The target is the bacterial GTPase and tRNA-modifying enzyme TrmE, represented by this sequence: MSHNDTIVAQATPPGRGGVGILRISGLKARDVAQAVLGKLPKPRYADYLPFNDVDGTPLDQGIALWFPGPNSFTGEDVLELQGHGGPVILDLLLKRILTCRPAHRQAG

The starting binder is a 124-residue nanobody: EVQLLESGGGEVQPGGSLRLSCAASGFTIGDYVMSWYRQAPGKQREWVSTINYDGGTSYAESVKGRFTISRDNAKNTLYLQMSSLRAEDTAVYYCARHPDSPGGGEDDGGKLVWGQGTLVTVKP

The site spans target strands bearing I21, R23, I63, L65, F67, E80 and Q82, along with loops that include K42 to A46 and N71 to F73. The nanobody meets it with CDR2, CDR3 and the framework residues Y37, R45, W47 and W114. Numbering runs sequentially along each chain and follows no antibody scheme.

All structures and effects here come from computation, not experiment. Each design is compared with its parent, the best design up to that point.

## Design 1: D100Y and G105Y

In CDR3, D100 only grazes target R44, F67 and F73, and G105 has no lasting contact. The D100Y/G105Y variant is predicted to be a stronger binder, and it becomes the parent.

Y100 hydrogen-bonds to target R23 and rests against F67, while Y105 covers target S72 and F73. The rings probably help bury this aromatic patch, though their contributions cannot be separated here.

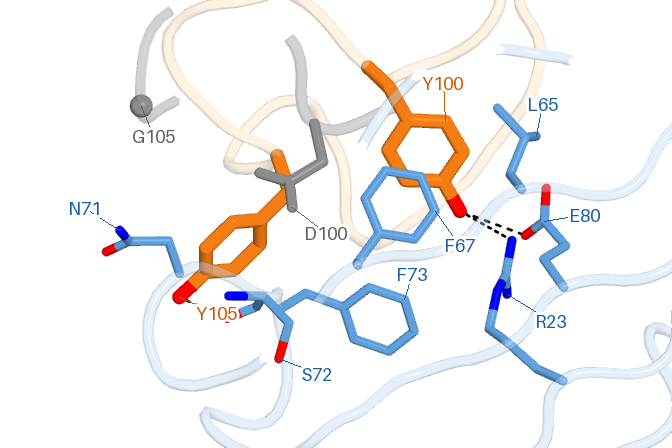
D100Y and G105Y near target R23, F67, S72 and F73, with old side chains gray, new ones orange and target residues blue. Dashes in these pictures mark polar contacts in a single prediction; the text counts only contacts that most of the models share.

## Design 2: S35W

S35, in CDR1, just reaches target I63. It seems that S35W, when placed in the parent, is highly favorable to predicted binding, and it is carried forward.

W35 lies against target I63 and Q82, probably filling space that serine leaves empty. Binder H98 trades its hydrogen bond to target Q82 for one to E80 and settles against L65 and F67, so part of the benefit may be indirect. Binder Y100 loses its bond to target R23.

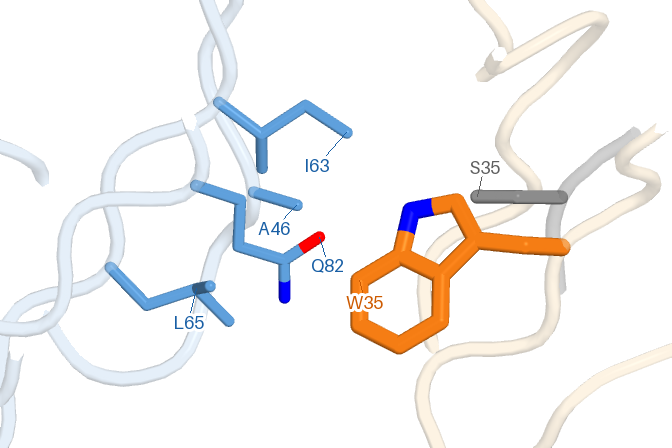
S35W beside target A46, I63, L65 and Q82.

## Design 3: Y100N

Y100 now touches target R44, F67, N71 and S72, with a hydrogen bond to the N71 backbone. The Y100N form is expected to grip the target about as tightly, so the parent stays.

N100 keeps contact with target F67 and hydrogen-bonds to R44, which binder D31 and P102 also engage. These contacts may make up for the missing ring.

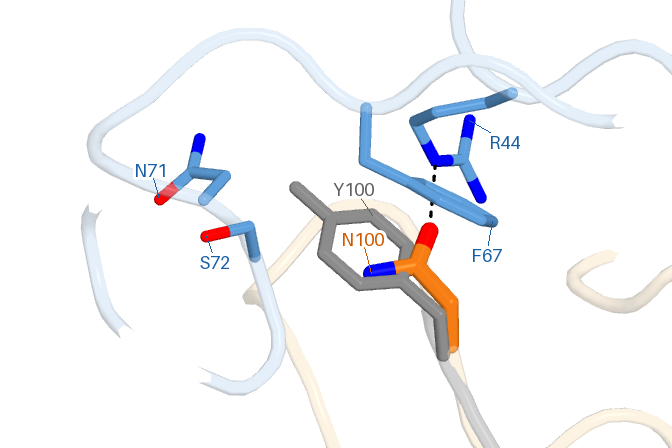
Y100N beside target R44, F67, N71 and S72.

## Design 4: Y53W and P99A

Y53, in CDR2, leans on target R44 and hydrogen-bonds to the P43 backbone. P99, in CDR3, brushes target R23. This variant probably binds worse, according to the model, and is set aside.

W53 bonds to the target R44 backbone instead, and A99 still brushes target R23. The contacts do not clearly explain the drop.

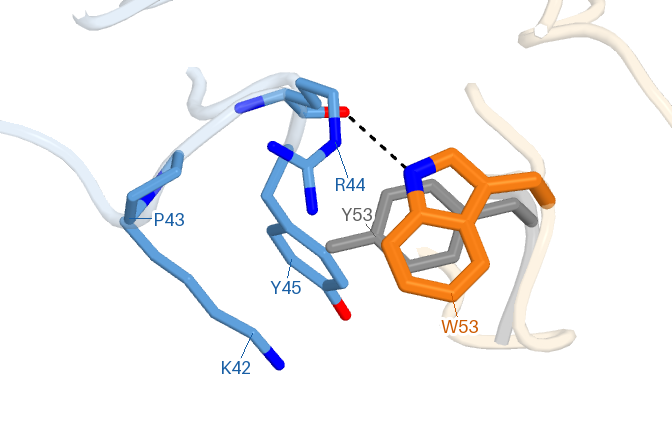
Y53W beside target K42 to Y45.

## Design 5: N52Y and Y53Q

N52, in CDR2, nestles against target Y45 and A46 and hydrogen-bonds to the A46 backbone, while Y53 meets target P43 and R44. The N52Y/Y53Q variant is a far weaker predicted binder than the parent.

It has no reliable modelled pose, so its contacts are unknown. Tyrosine may be too bulky to replace an asparagine held so close to the target backbone.

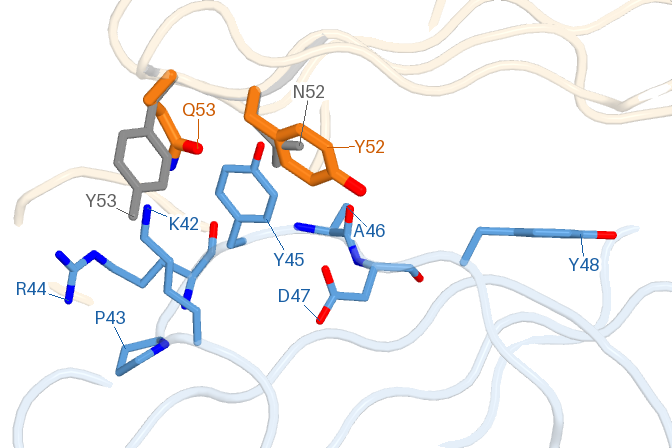
N52Y and Y53Q overlaid on the parent's pose, near target K42 to Y48.

## Design 6: Y105I and E106P

Y105 covers target S72 and F73, while its CDR3 neighbor E106 has no stable contact. In the model, this pair seems unfavorable to binding, and neither change is kept.

I105 falls out of contact, although binder P106 and Y100 pick up target F73. Isoleucine may lack the reach and flat face that suit this loop.

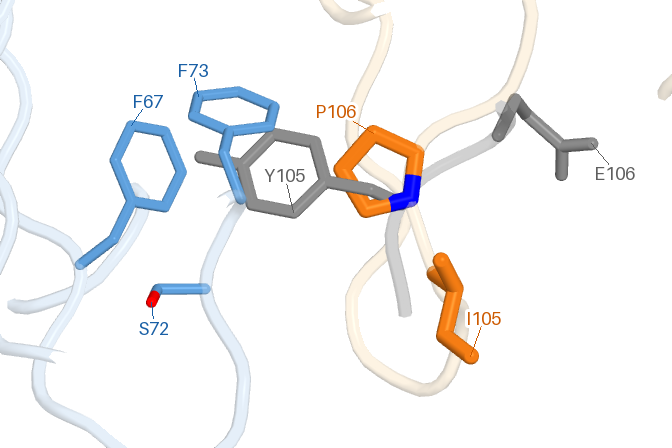
Y105I and E106P near target F67, S72 and F73.

## Design 7: V33I and W35S

In CDR1, V33 skims target R44, A46 and L65, and W35 presses on target I63 and Q82. The V33I/W35S form is predicted to grip much less tightly.

I33 remains a glancing contact, S35 has no steady partner, and binder H98 loses target L65, F67 and E80. This largely reverses design 2, which points to the missing tryptophan.

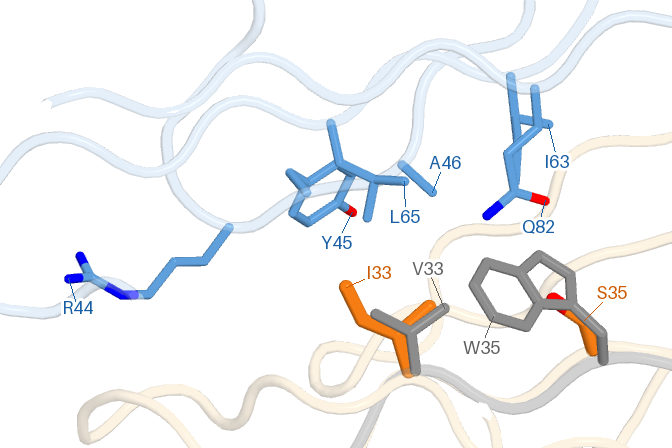
V33I and W35S near target A46, I63, L65 and Q82.

## Design 8: H98F and L112H

In CDR3, H98 sits against target L65, F67 and E80, hydrogen-bonding to the last, and L112 touches target I21. This variant is expected to bind far worse.

No dependable pose emerges. Phenylalanine cannot supply histidine's hydrogen bond, and H112 would bring a polar ring to a hydrophobic contact. Either could be costly.

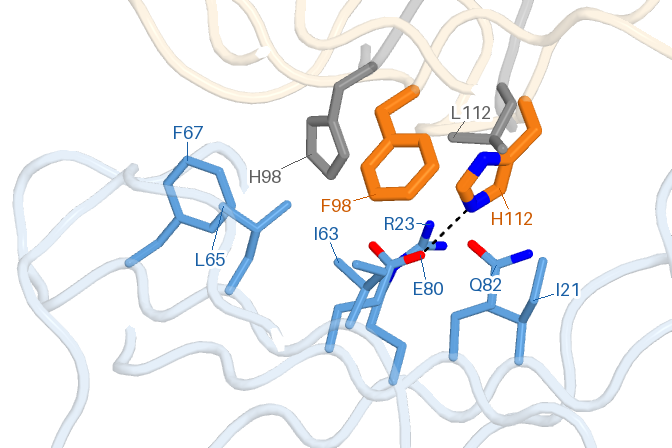
H98F and L112H with target I21, L65, F67 and E80.

## Design 9: D54E and H98M

D54, in CDR2, forms a salt bridge with target K42 and touches Y45, while H98 holds target L65, F67 and E80. The D54E/H98M variant is computed to be a much weaker binder than the parent.

Its placement is uncertain. Glutamate preserves the charge, whereas methionine gives up both ring and hydrogen-bond donor, making H98M the likelier cause, though the longer acid may also matter.

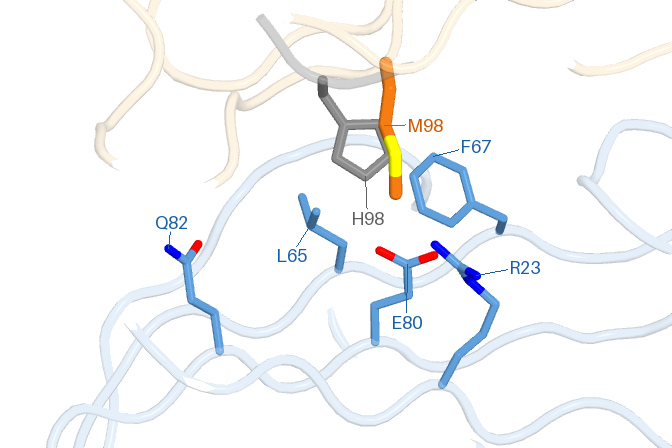
H98M with target L65, F67, E80 and Q82.

## Design 10: G110N and L112F

The backbone of G110, in CDR3, hydrogen-bonds to target R23, and L112 rests on target I21. Placed in the parent, these changes appear unfavorable to modelled binding.

N110 touches target F73 but loses the backbone bond. F112 still meets target I21, and binder W35 shifts from target Q82 to L65. The loop may need glycine's flexibility, or the larger ring may crowd the interface.

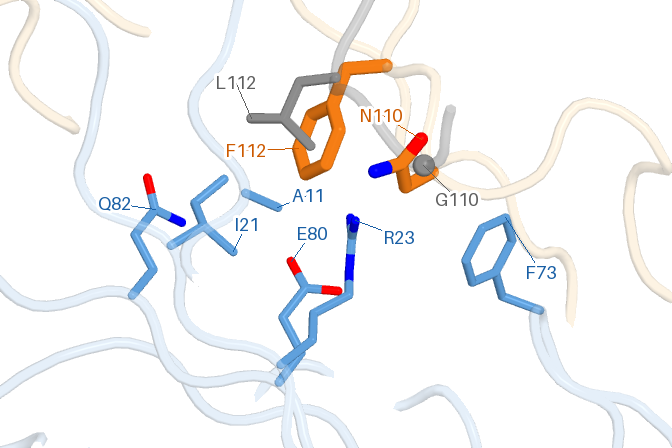
G110N and L112F near target I21, R23, F73 and Q82.

## Design 11: W35S and Y105I

W35 contacts target I63 and Q82, and Y105 contacts target S72 and F73. The W35S/Y105I form has a far looser predicted grip.

Neither replacement stays in contact. Binder H98 also leaves target L65 and F67, and binder W114 leaves target V19. As in design 7, removing the tryptophan seems to unsettle other contacts.

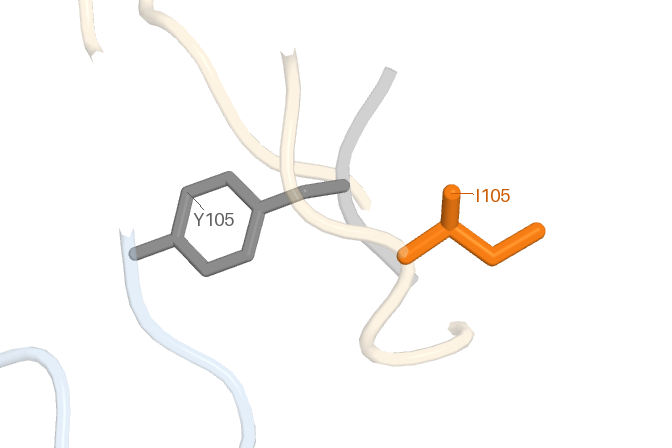
Y105I, with the parent laid onto the variant's pose.

## Design 12: N52W and Y100S

N52 bonds to the target A46 backbone, and Y100 lies among target R44, F67, N71 and S72. By prediction, this variant binds much worse.

The model cannot place it confidently. Since position 100 tolerates the smaller asparagine, crowding by W52 is the more plausible cause, although serine is not tested alone.

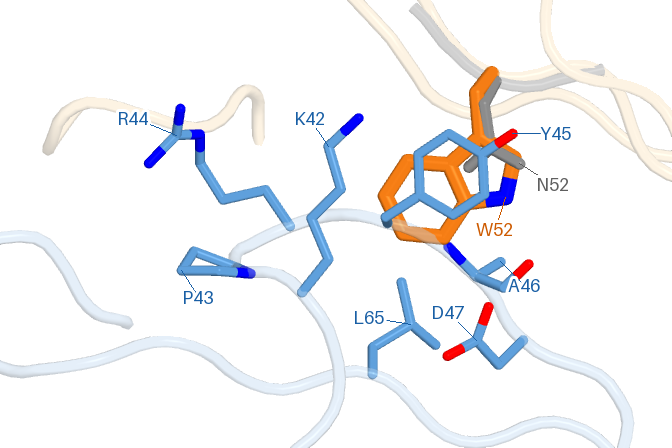
N52W overlaid on the parent's pose, near target K42 to D47 and L65.

## Design 13: V33L and H98D

V33 lightly touches target R44, A46 and L65, while H98 bonds to target E80 beside L65 and F67. The V33L/H98D variant is predicted to be a far weaker binder.

The pose shifts. L33 meets target A46 and L65, but D98 only grazes target L65 and F67, and binder L112 loses target I21. Aspartate lacks the ring and is probably repelled by target E80.

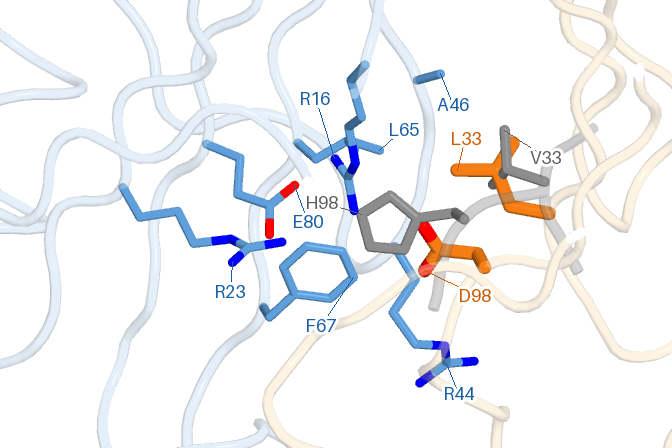
V33L and H98D near target A46, L65, F67 and E80.

## Design 14: V33L and Y105I

V33 sits loosely by target R44, A46 and L65, and Y105 lies over target S72 and F73. Together, V33L and Y105I seem unfavorable to computed binding.

L33 rests on target L65, I105 holds nothing steadily, and binder Y53 loses its bond to target P43. The echo of design 6 suggests that losing Y105 is costly.

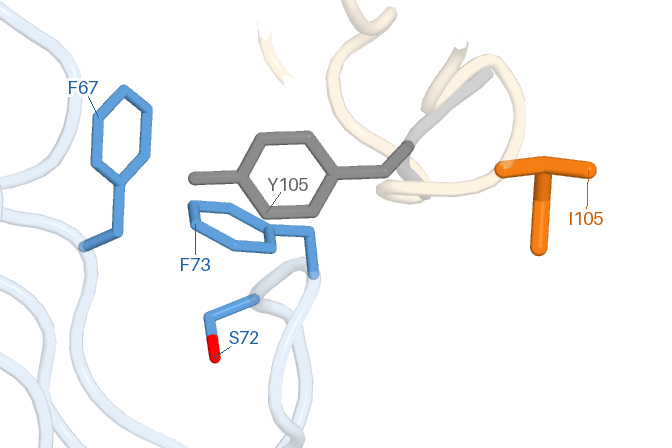
Y105I near target F67, S72 and F73.

## Design 15: N52Y and Y100K

N52 fits against target Y45 and A46, and Y100 touches target R44, F67, N71 and S72. The N52Y/Y100K form is expected to grip far less tightly.

There is no trustworthy pose to inspect. Bulk at 52 is again a suspect, and lysine would put a positive charge near target R44.

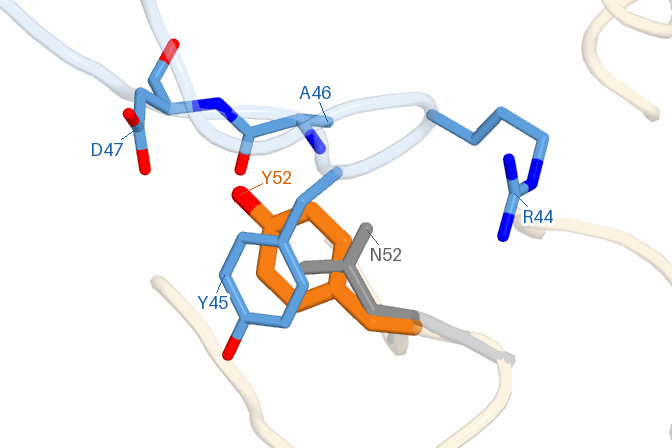
N52Y overlaid on the parent's pose, near target R44 to D47.

## Design 16: N52I and Y105M

N52 hydrogen-bonds to the target A46 backbone, while Y105 rests on target S72 and F73. This variant probably binds far worse, the model suggests.

Its pose is unresolved. Isoleucine is close to asparagine in size but has no polar group, so hydrogen bonding at 52 may matter as well as fit. Y105M could add to the loss.

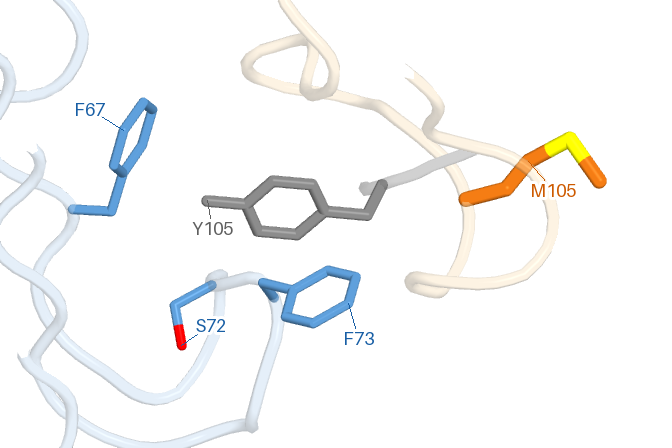
Y105M overlaid on the parent's pose, near target F67, S72 and F73.

## Design 17: Y53V and K111D

Y53 contacts target R44 and the P43 backbone, while K111, in CDR3, has no regular partner. The Y53V/K111D variant is predicted to be a stronger binder, and it becomes the parent.

V53 makes no steady contact, but D111 touches target T12 and the binder's G109 backbone bonds to target R23. Binder Y100 trades target R44 for F73. Replacing a positive charge with a negative one may help CDR3 settle near target R23, though neither change is tested alone.

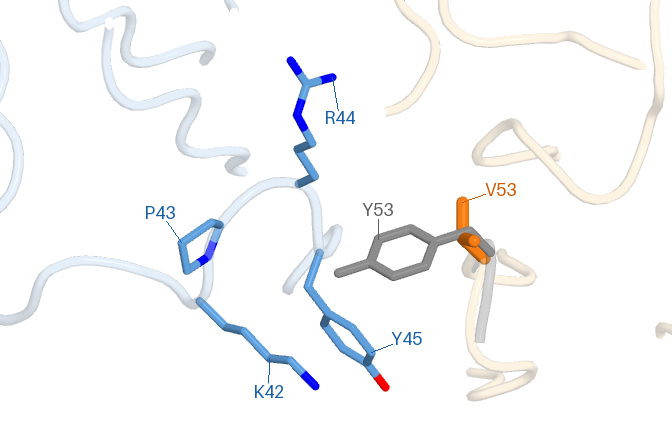
Y53V beside target K42 to Y45.

## Design 18: N52L and G110W

N52 bonds to the target A46 backbone, and the G110 backbone bonds to target R23. In the new parent, these changes seem highly unfavorable to predicted binding.

No convincing pose is found. Leucine cannot make asparagine's side-chain hydrogen bond, and tryptophan may distort the glycine-rich loop, so both could contribute.

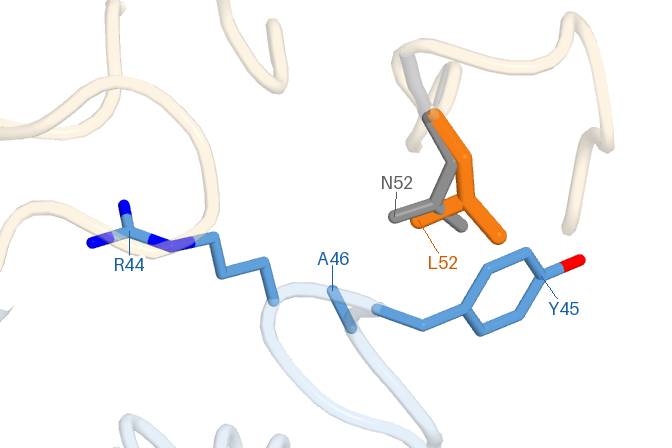
N52L overlaid on the parent's pose, near target R44, Y45 and A46.

## Design 19: V33P and W35Y

V33 skims target R44, A46 and L65, and W35 lies against target I63 and Q82. The V33P/W35Y form is modelled to grip less tightly, so the parent stays.

P33 grazes target A46, and Y35 touches target A46 and I63. Binder H98 loses target F67 and its bond to E80, and binder R45 loses its bond to target G17. Tyrosine may only partly fill tryptophan's space, and proline may strain the backbone.

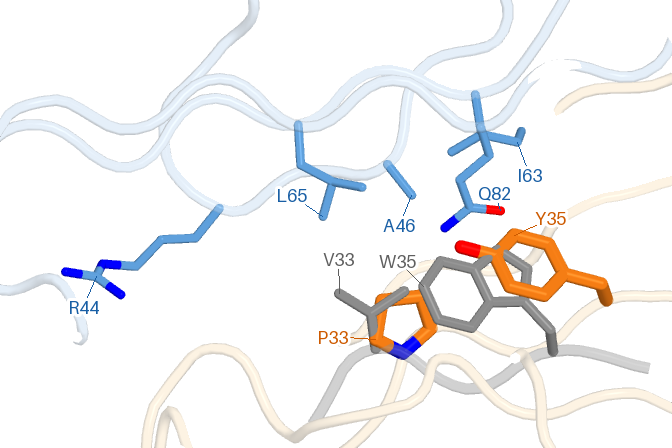
V33P and W35Y near target A46, I63, L65 and Q82.

## What this target wants

The best overall is design 17, which carries S35W, Y53V, D100Y, G105Y and K111D: EVQLLESGGGEVQPGGSLRLSCAASGFTIGDYVMWWYRQAPGKQREWVSTINVDGGTSYAESVKGRFTISRDNAKNTLYLQMSSLRAEDTAVYYCARHPYSPGGYEDDGGDLVWGQGTLVTVKP

It is predicted to bind far better than the start, with moderate confidence in the modelled interface.

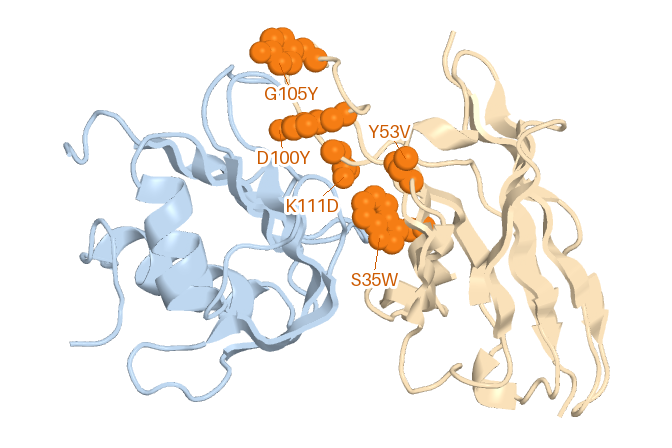
The final complex, with the target pale blue, the binder pale orange and side chains that differ from the start as orange spheres.

The predictions most clearly favor tryptophan at binder position 35, against target I63 and Q82. Paired changes also support histidine at 98 to bond with target E80, a compact asparagine at 52 for the target A46 backbone, and tyrosine at 105 over target S72 and F73. Position 100 accepts tyrosine or asparagine, and 53 can do without its ring, at least alongside aspartate at 111.

The favored design also keeps D54 paired with target K42, a flexible G110 by target R23, a hydrophobic L112 on target I21, and the untested framework contacts. The predictions argue against shrinking 35, placing bulky or hydrophobic residues at 52, putting nonpolar or acidic ones at 98, removing the ring at 105, or adding a side chain at 110.